# Antibody Fv substitutions against 8-oxo-dGTP diphosphatase

The target is a bacterial 8-oxo-dGTP diphosphatase.

Target sequence (residues cited without a prefix): MIHVSAAIIKKETGEILICQRGAGGVCEYLWEFPGGKLEPGETSEECLLRECREELGIEIMVQELFAQTTYAYPEITIAFSFFRAKLIQGEPKAEVHESIKWVLPVELKFYEFCPADVAVVERLLVNQ

Starting Fv (heavy chain H:, light chain L:, each numbered sequentially): VH: QVQLLESGGGLVQPGRSLRLSCAASGFTISSYSMHWVRQPPGKGLEWVSGSNAYTGTTVYADSVKGRFTISRDSAKNSLHLQMNSLRVEDTALYYCAKGLLYIRGSHLSDNALDIWGQGTMVTVSS VL: AIRMTQSPSSLSASVGDRVTITCRASQSVKRNLNWYQQKPGKAPNLLIYAASRLQSGVPSRFSGSGSGTDFTLTISSLQPEDFATYYCQQYRTRQFTFGGGTKVEIK

Here is the predicted structure of the unmutated complex.
């Protein structure tokens, strides 16, 4: 089983950061919350701090766990933990992503998300 | 064991057609991007075509667009390349390759080709 | 399509040497670049993805760096099994492209 942490990063305006995957691959051009696979010995918070620095060039404060989901491919199961987070410093850069955007929670419905994120998006739309 | 095995290569005259097959074992192709990459004798790698199972998108190199068609057969767990109007410059060893599984992270790894077959040789000559 | 230019096209080196191979893209590919190793008569093997991440099982003497248009593959101390041809490949667009390859030969 692979463990992945993802961050629902909010800035003071109430906008949430979403990231678009690039060309190719299974989820090409679909949207996702930033994060990544835990490295050996790494906590979820450490993983999110590292991934946000590497992918986006930002510092975040990790807050509470929002949701946990499991997504099964035929050969492997992925356990996702989605944390609320706050932007502390920096402007995010699309270093590996096709695009990144700050969007209000109600605007999430206009974006097509990776399958692993769909249930989380639905919950965010309800819990505005 | 994860494995890709190409077949269907051979000697064919210019203007004719050939259909390549790639049988996958140890994994289900429907979860992965799948690709054809060719290598002319003594030369470098050239990406030919890709198939995105999730979005249904197929993409082709400019050199083969309109002549080649990539397809999947989920029942047989196989990838195919229909090659029409073959030219001498299509002569190459044709590899089938699998993308890495999508895993969330700073590195969009599902566009990296981690499993390759042995290749099947296509020779186009008079 | 994005043109990928590798340099040098070939090089000769001894065991223990530090080897550097470069790859230049005709336009920015950000960090969307992979490196592969191919030995004679064999299929390519993935070494590095996303410019700098080592694939599982790849020795730590391999490293990748760069972003945008200029990328480098480095072998810190060349081993006998590293004599091979190395290819970069961009995935910034739906049409992937490979570099022309760099052949590393024993001196």
């Amino acid at each position: 089983m692979i463990h992945v942490s993802a961050a629902i990063i909010k800035k003071e305006t109430g906008e949430i950061l979403i990231c678009q995957r690039g060309a190719g691959g299974v989820c090409e051009y679909l949207w996702e919350f930033p994060g990544g696979k835990l490295e050996p010995g790494e906590t979820s918070e450490e993983c999110l701090l590292r991934e946000c620095r590497e992918e986006l060039g930002i510092e975040i404060m990790v807050q509470e766990l929002f949701a946990q989901t499991t997504y099964a491919y035929p050969e492997i199961t992925i356990a996702f933990s989605f944390f609320r987070a706050k932007l502390i410093q920096g402007e995010p850069k699309a270093e590996v992503h096709e695009s990144i955007k700050w969007v209000l929670p109600v605007e999430l419905k206009f974006y097509e998300f990776c399958p692993a994120d769909v249930a989380v998006v639905e919950r965010l739309l309800v819990n505005q | 064991q994860v494995q890709l095995l190409e077949s269907g290569g051979g000697l064919v005259q210019p203007g004719r057609s050939l259909r390549l097959s790639c049988a996958a074992s140890g994994f289900t192709i429907s979860s992965y991007s799948m690709h054809w990459v060719r290598q002319p004798p003594g030369k470098g790698l050239e990406w030919v075509s890709g198939s995105n199972a999730y979005t249904g998108t197929t993409v082709y190199a400019d050199s083969v667009k309109g002549r080649f068609t990539i397809s999947r057969d989920s029942a047989k767990n196989s990838l195919h390349l229909q090659m029409n109007s073959l030219r001498v410059e299509d002569t190459a060893l044709y590899y089938c390759a699998k993308g890495l599984l999508y895993i969330r992270g700073s590195h969009l790894s599902d566009n990296a080709l981690d499993i390759w077959g042995q290749g099947t040789m296509v020779t186009v000559s008079s | 399509a994005i043109r990928m230019t590798q340099s040098p096209s070939s090089l000769s080196a001894s065991v223990g040497d530090r080897v550097t191979i470069t790859c230049r893209a005709s336009q920015s590919v950000k960090r969307n670049l992979n490196w592969y190793q191919q030995k004679p008569g064999k299929a390519p093997n993935l070494l590095i993805y996303a410019a700098s991440r080592l694939q599982s099982g790849v020795p730590s003497r391999f490293s990748g760096s760069g972003s945008g248009t200029d990328f480098t593959l480095t072998i810190s101390s060349l081993q006998p099994e590293d004599f091979a041809t190395y290819y970069c490949q961009q995935y910034r667009t739906r049409q992937f492209t490979f570099g022309g390859g760099t052949k590393v030969e024993i001196k």

All structures and binding effects here are computed predictions, not experimental findings.

## 1. H:Asn52Ser

In the starting design, our first reference, H:Asn52 of CDR-H2 hydrogen-bonds to the Gly25 backbone. Relative to the reference, serine is predicted to leave complex formation unaffected. It only grazes Gly25 and Glu28, so that hydrogen bond seems dispensable. Ties are not carried forward.

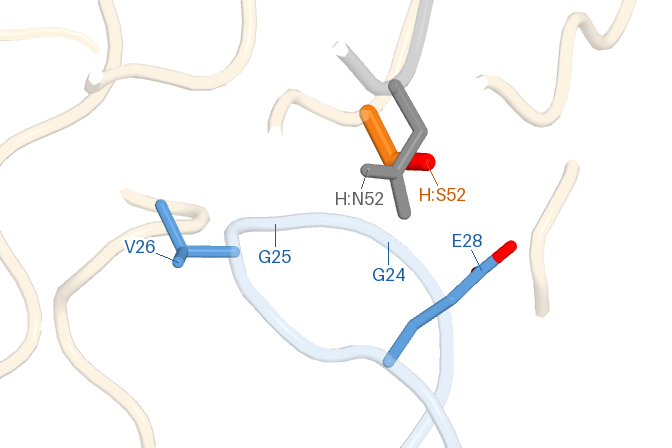
H:Asn52Ser beside Gly24, Gly25, Val26 and Glu28, with the old side chain gray, the new one orange and target residues blue. Dashes in these pictures mark polar contacts in a single prediction; only those that persist from model to model count as bonds in the text.

## 2. H:Phe27Leu

H:Phe27 in CDR-H1 rests against Glu75. Substituting leucine leaves predicted affinity as is. The smaller side chain hardly reaches Glu75, which suggests that the ring's contact contributes little.

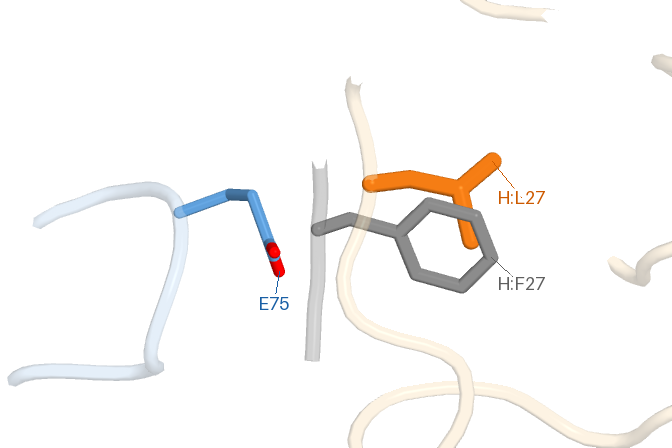
H:Phe27Leu beside the target's Glu75.

## 3. H:Gly26His

H:Gly26, also in CDR-H1, just brushes Glu75. The histidine variant's computed affinity, set against the reference, comes out even. Histidine makes the same marginal contact, probably because the position is too peripheral for a side chain to help.

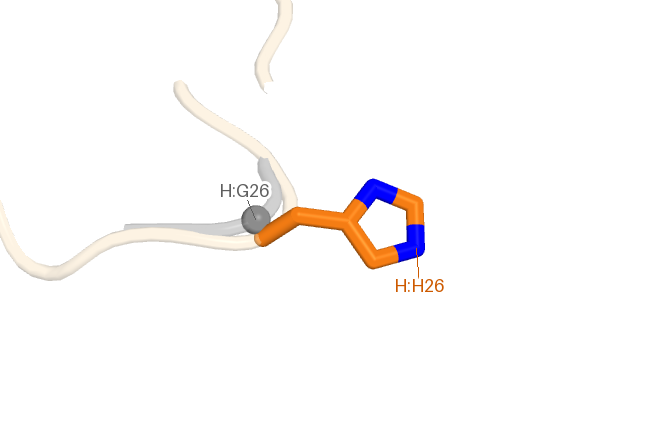
H:Gly26His, with no target residue near enough to draw.

## 4. L:Arg94Phe

L:Arg94 in CDR-L3 forms a salt bridge with Glu28 and lies against Ala23 and Tyr29. With phenylalanine, the binder's modelled hold on the target is unchanged. The ring only skims Ala23, Gly24 and Glu28. The lost bridge may be worth little, as is common where water competes for the charges.

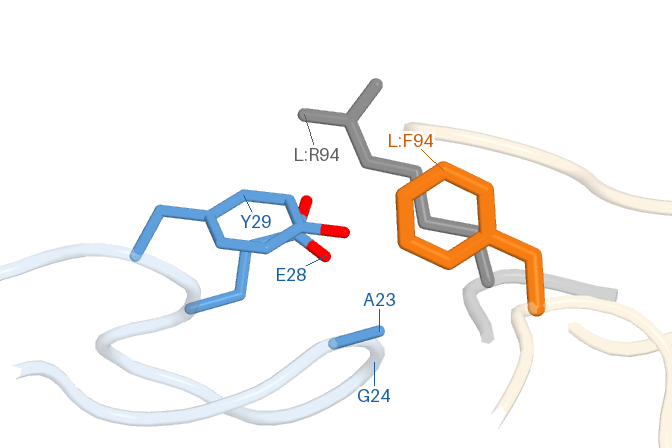
L:Arg94Phe with Ala23, Gly24, Glu28 and Tyr29.

## 5. L:Asn32Met

L:Asn32 in CDR-L1 makes only glancing contact with Val96. In the predictions, the methionine variant looks like a better binder than the reference. It settles against Val96 and His97, and nearby L:Lys30 gains a hydrogen bond to the Glu98 backbone. A longer, nonpolar side chain probably fills space that asparagine leaves open. This candidate becomes the reference.

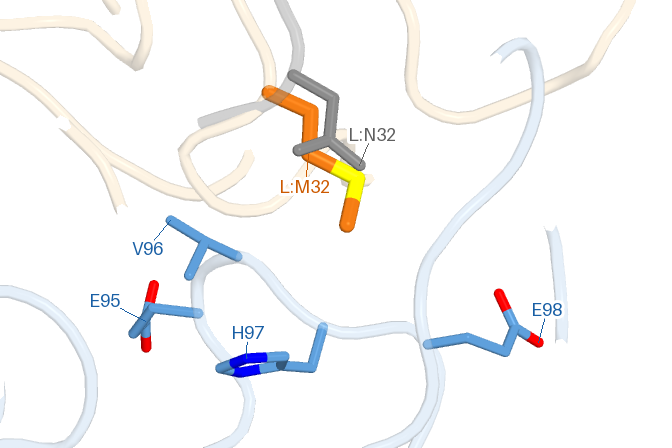
L:Asn32Met with Glu95, Val96, His97 and Glu98.

## 6. L:Arg53Tyr

L:Arg53 in CDR-L2 forms a salt bridge with Glu54. The tyrosine variant is predicted to bind no differently from the reference. Its ring leans on Glu54, so either packing compensates for the charge pair or neither matters much.

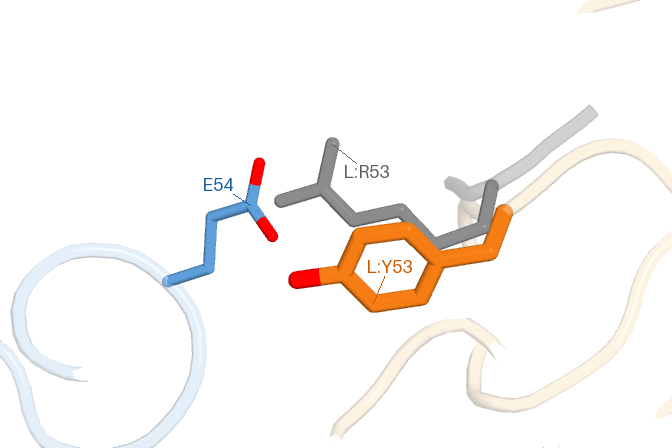
L:Arg53Tyr beside the target's Glu54.

## 7. H:Gly105Phe

H:Gly105 in CDR-H3 shares a backbone-to-backbone hydrogen bond with Gly35. Relative to the reference, phenylalanine seems to leave modelled complex formation unaffected. It contacts Pro34, Gly35, Glu51, Glu55, Leu56 and His97, but the Gly35 bond disappears, as does the bond from the H:Ser106 backbone to Glu55. The added packing may merely offset these losses.

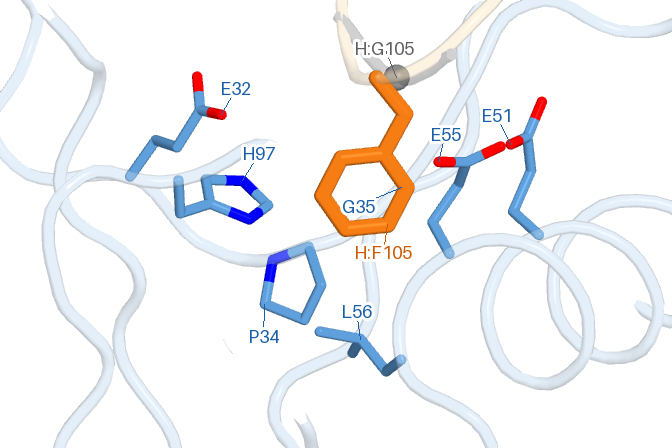
H:Gly105Phe among Glu32, Pro34, Gly35, Glu51, Glu55, Leu56 and His97.

## 8. H:Leu101Arg

H:Leu101 in CDR-H3 sits against Tyr73. Substituting arginine improves predicted affinity. Arginine lies along Ile76, while H:Tyr102 takes over the Tyr73 contact, H:Ser31 meets Pro74, and H:Arg104 gains a backbone hydrogen bond with Lys37. A flexible side chain may let the loop seat better, and its charge may suit this acidic target, although it forms no salt bridge. This candidate becomes the reference, retaining L:Met32.

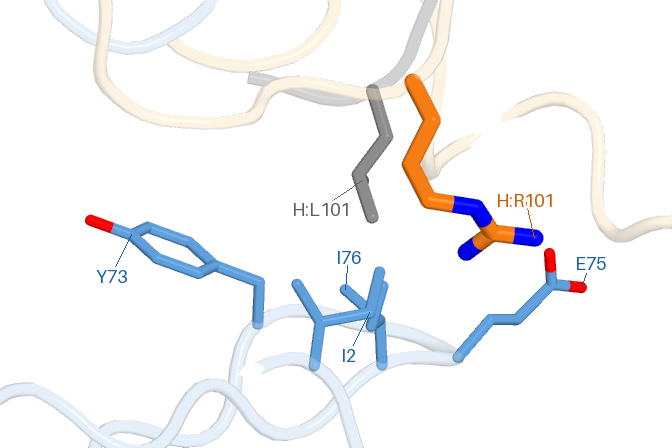
H:Leu101Arg with Ile2, Tyr73, Glu75 and Ile76.

## 9. L:Met32Asn

This substitution restores the original asparagine where L:Met32 contacts Val96 and His97. The variant's predicted affinity comes out behind the reference. Asparagine again scarcely reaches Val96, supporting the idea that filling this space helps, with or without H:Arg101. Methionine stays.

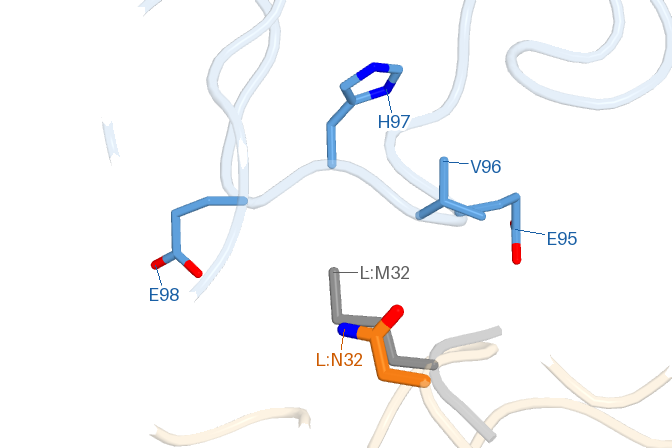
L:Met32Asn with Glu95, Val96, His97 and Glu98.

## 10. H:Asn52His

H:Asn52 still hydrogen-bonds to the Gly25 backbone. With histidine, the binder's computed hold is unchanged. The ring gives up that bond and rests on Gly24. Together with the serine result, this points to a tolerant position.

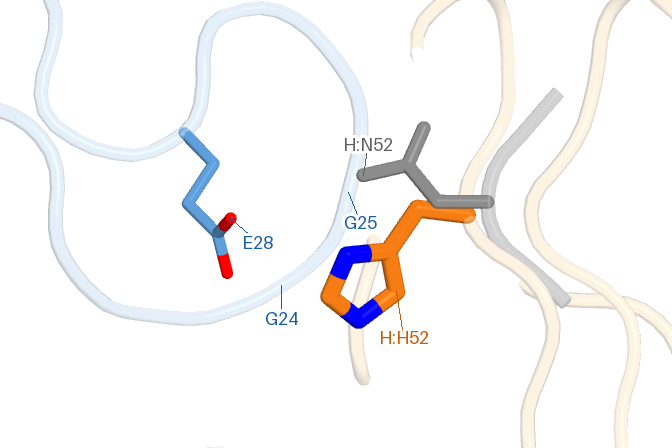
H:Asn52His with Gly24, Gly25 and Glu28.

## 11. H:Arg101Tyr

H:Arg101 lies along Ile76 in the reference. The tyrosine variant looks like a far worse binder in the predictions. Its ring contacts Ile2 instead, and CDR-H1 loses both the H:Thr28 hydrogen bond to Glu75 and the H:Ser31 contact with Pro74. The rigid ring may shift how the loops sit, adding to any cost of removing the charge. Arginine stays.

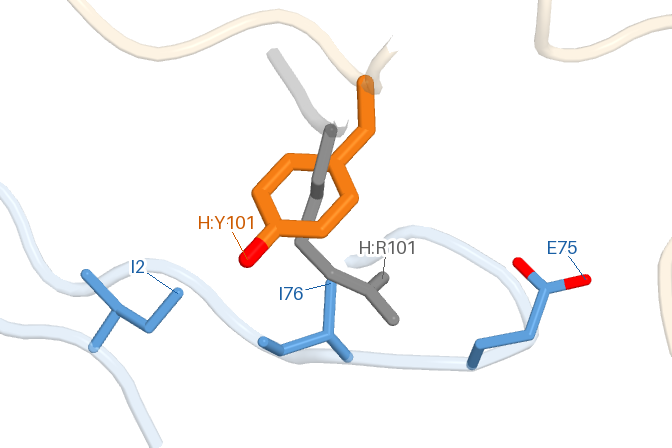
H:Arg101Tyr with Ile2, Glu75 and Ile76.

## 12. H:Tyr54Asp

H:Tyr54 in CDR-H2 leans on Val26. The aspartate variant is expected to bind no differently from the reference. It keeps the Val26 contact and adds a hydrogen bond to the Cys27 backbone. Losses elsewhere, including the H:Arg101 contact with Ile76, may cancel any gain.

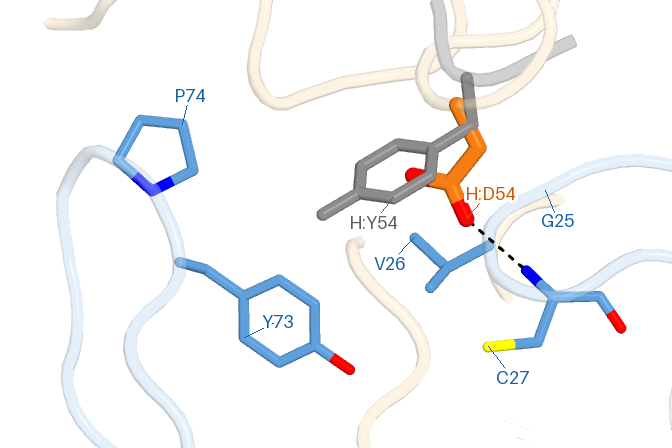
H:Tyr54Asp with Gly25, Val26, Cys27, Tyr73 and Pro74.

## 13. H:Leu108Phe

H:Leu108 in CDR-H3 only grazes Arg21. Relative to the reference, phenylalanine is predicted to leave complex formation unaffected. It finds no lasting contact with the target, so the extra bulk apparently goes unused.

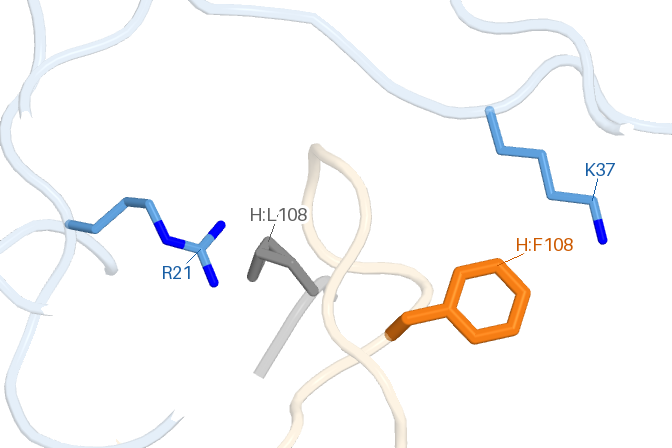
H:Leu108Phe with Arg21 and Lys37.

## 14. H:Asp110Ile

H:Asp110 in CDR-H3 forms a salt bridge with Arg21, hydrogen-bonds to the Val26 backbone and touches Gly25. Substituting isoleucine weakens predicted affinity. Only the Gly25 contact survives. A hydrocarbon side chain can replace neither polar interaction, which likely explains the drop. Aspartate stays.

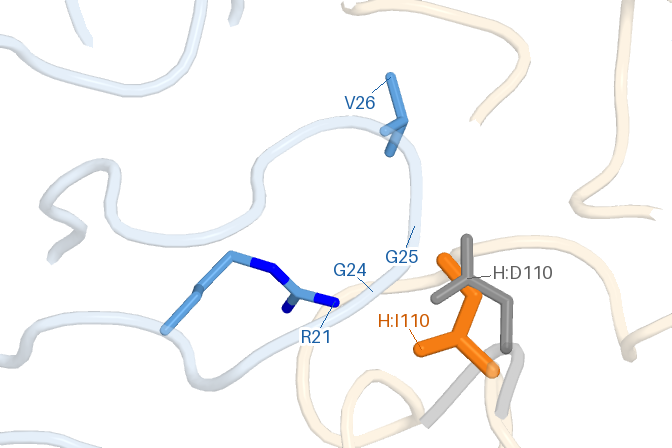
H:Asp110Ile with Arg21, Gly24, Gly25 and Val26.

## 15. H:Arg104Lys

H:Arg104 in CDR-H3 forms salt bridges with Glu32 and Asp117, hydrogen-bonds to the Phe33 and Lys37 backbones, and contacts Val4, Gly35 and Phe80. With lysine, the binder's modelled hold is weaker. Lysine keeps the Asp117 and Phe33 interactions and picks up Ala6, Phe82 and Ala116, but loses Glu32, Gly35 and Lys37. Charge alone seems insufficient: arginine's broad guanidinium group can probably span both acids where lysine's amine cannot. Arginine stays.

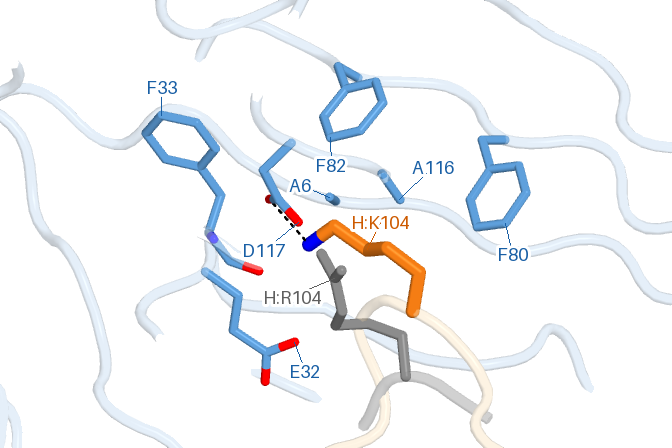
H:Arg104Lys among Ala6, Glu32, Phe33, Phe80, Phe82, Ala116 and Asp117.

## 16. H:Leu108Val

This candidate shortens H:Leu108, which brushes Arg21. Its computed affinity, set against the reference, comes out even. Like phenylalanine, valine makes no persistent target contact, suggesting that side-chain size matters little here.

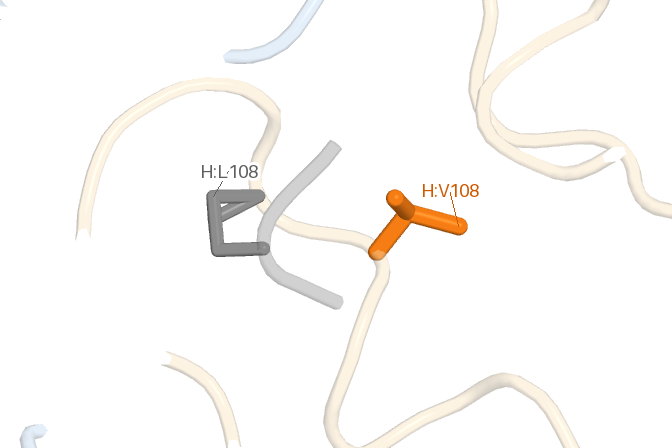
H:Leu108Val, with the old binder superimposed on the new pose and no target residue near enough to draw.

## 17. L:Met32Phe

L:Met32 rests against Val96 and His97. In the predictions, the phenylalanine variant looks neither better nor worse than the reference. The ring covers the same residues, so nonpolar bulk appears to matter more than exact shape. Methionine stays.

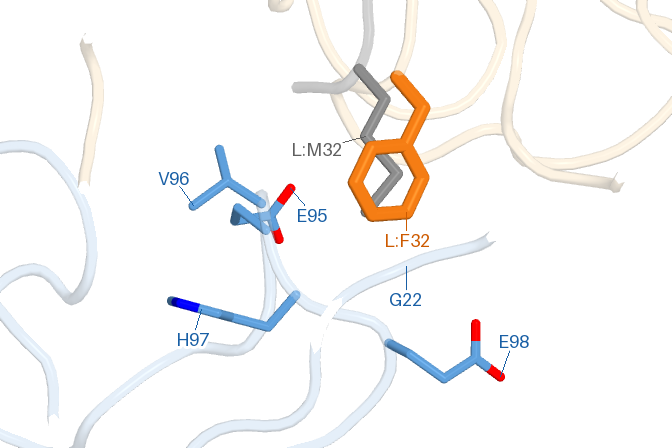
L:Met32Phe with Gly22, Glu95, Val96, His97 and Glu98.

## The best design

The last reference carries L:Asn32Met and H:Leu101Arg. It is predicted to bind far better than the starting design, and its interface is modelled with confidence.

Final sequence: VH: QVQLLESGGGLVQPGRSLRLSCAASGFTISSYSMHWVRQPPGKGLEWVSGSNAYTGTTVYADSVKGRFTISRDSAKNSLHLQMNSLRVEDTALYYCAKGLRYIRGSHLSDNALDIWGQGTMVTVSS VL: AIRMTQSPSSLSASVGDRVTITCRASQSVKRMLNWYQQKPGKAPNLLIYAASRLQSGVPSRFSGSGSGTDFTLTISSLQPEDFATYYCQQYRTRQFTFGGGTKVEIK

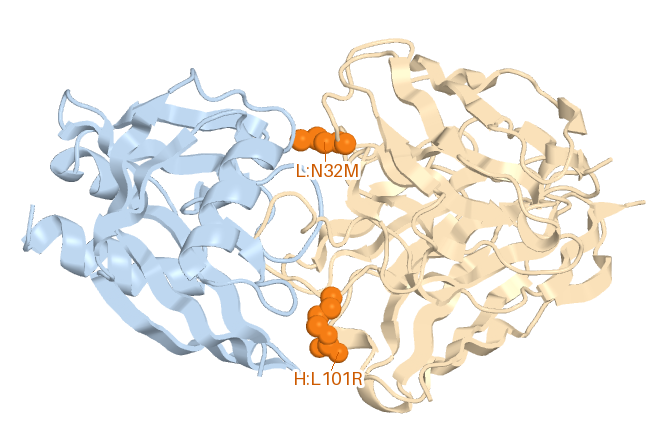
The final complex, with the target pale blue, the binder pale orange and the side chains of L:Met32 and H:Arg101 as orange spheres.

## What this target wants from a binder

The predictions favor an interface built around CDR-H3, with well-placed charges: H:Arg104 between Glu32 and Asp117, and H:Asp110 paired with Arg21 and the Val26 backbone. At H:101, beside Ile76, they prefer long, flexible arginine to leucine or tyrosine. On the light chain, they favor a sizeable nonpolar residue at L:32, either methionine or phenylalanine, against Val96 and His97.

They argue against tyrosine at H:101 above all, and also against lysine at H:104, isoleucine at H:110 and asparagine at L:32. The substitutions tried at H:26, H:27, H:52, H:54, H:105, H:108, L:53 and L:94 leave predicted binding about the same, so an added contact is not automatically a gain, particularly if it costs existing hydrogen bonds.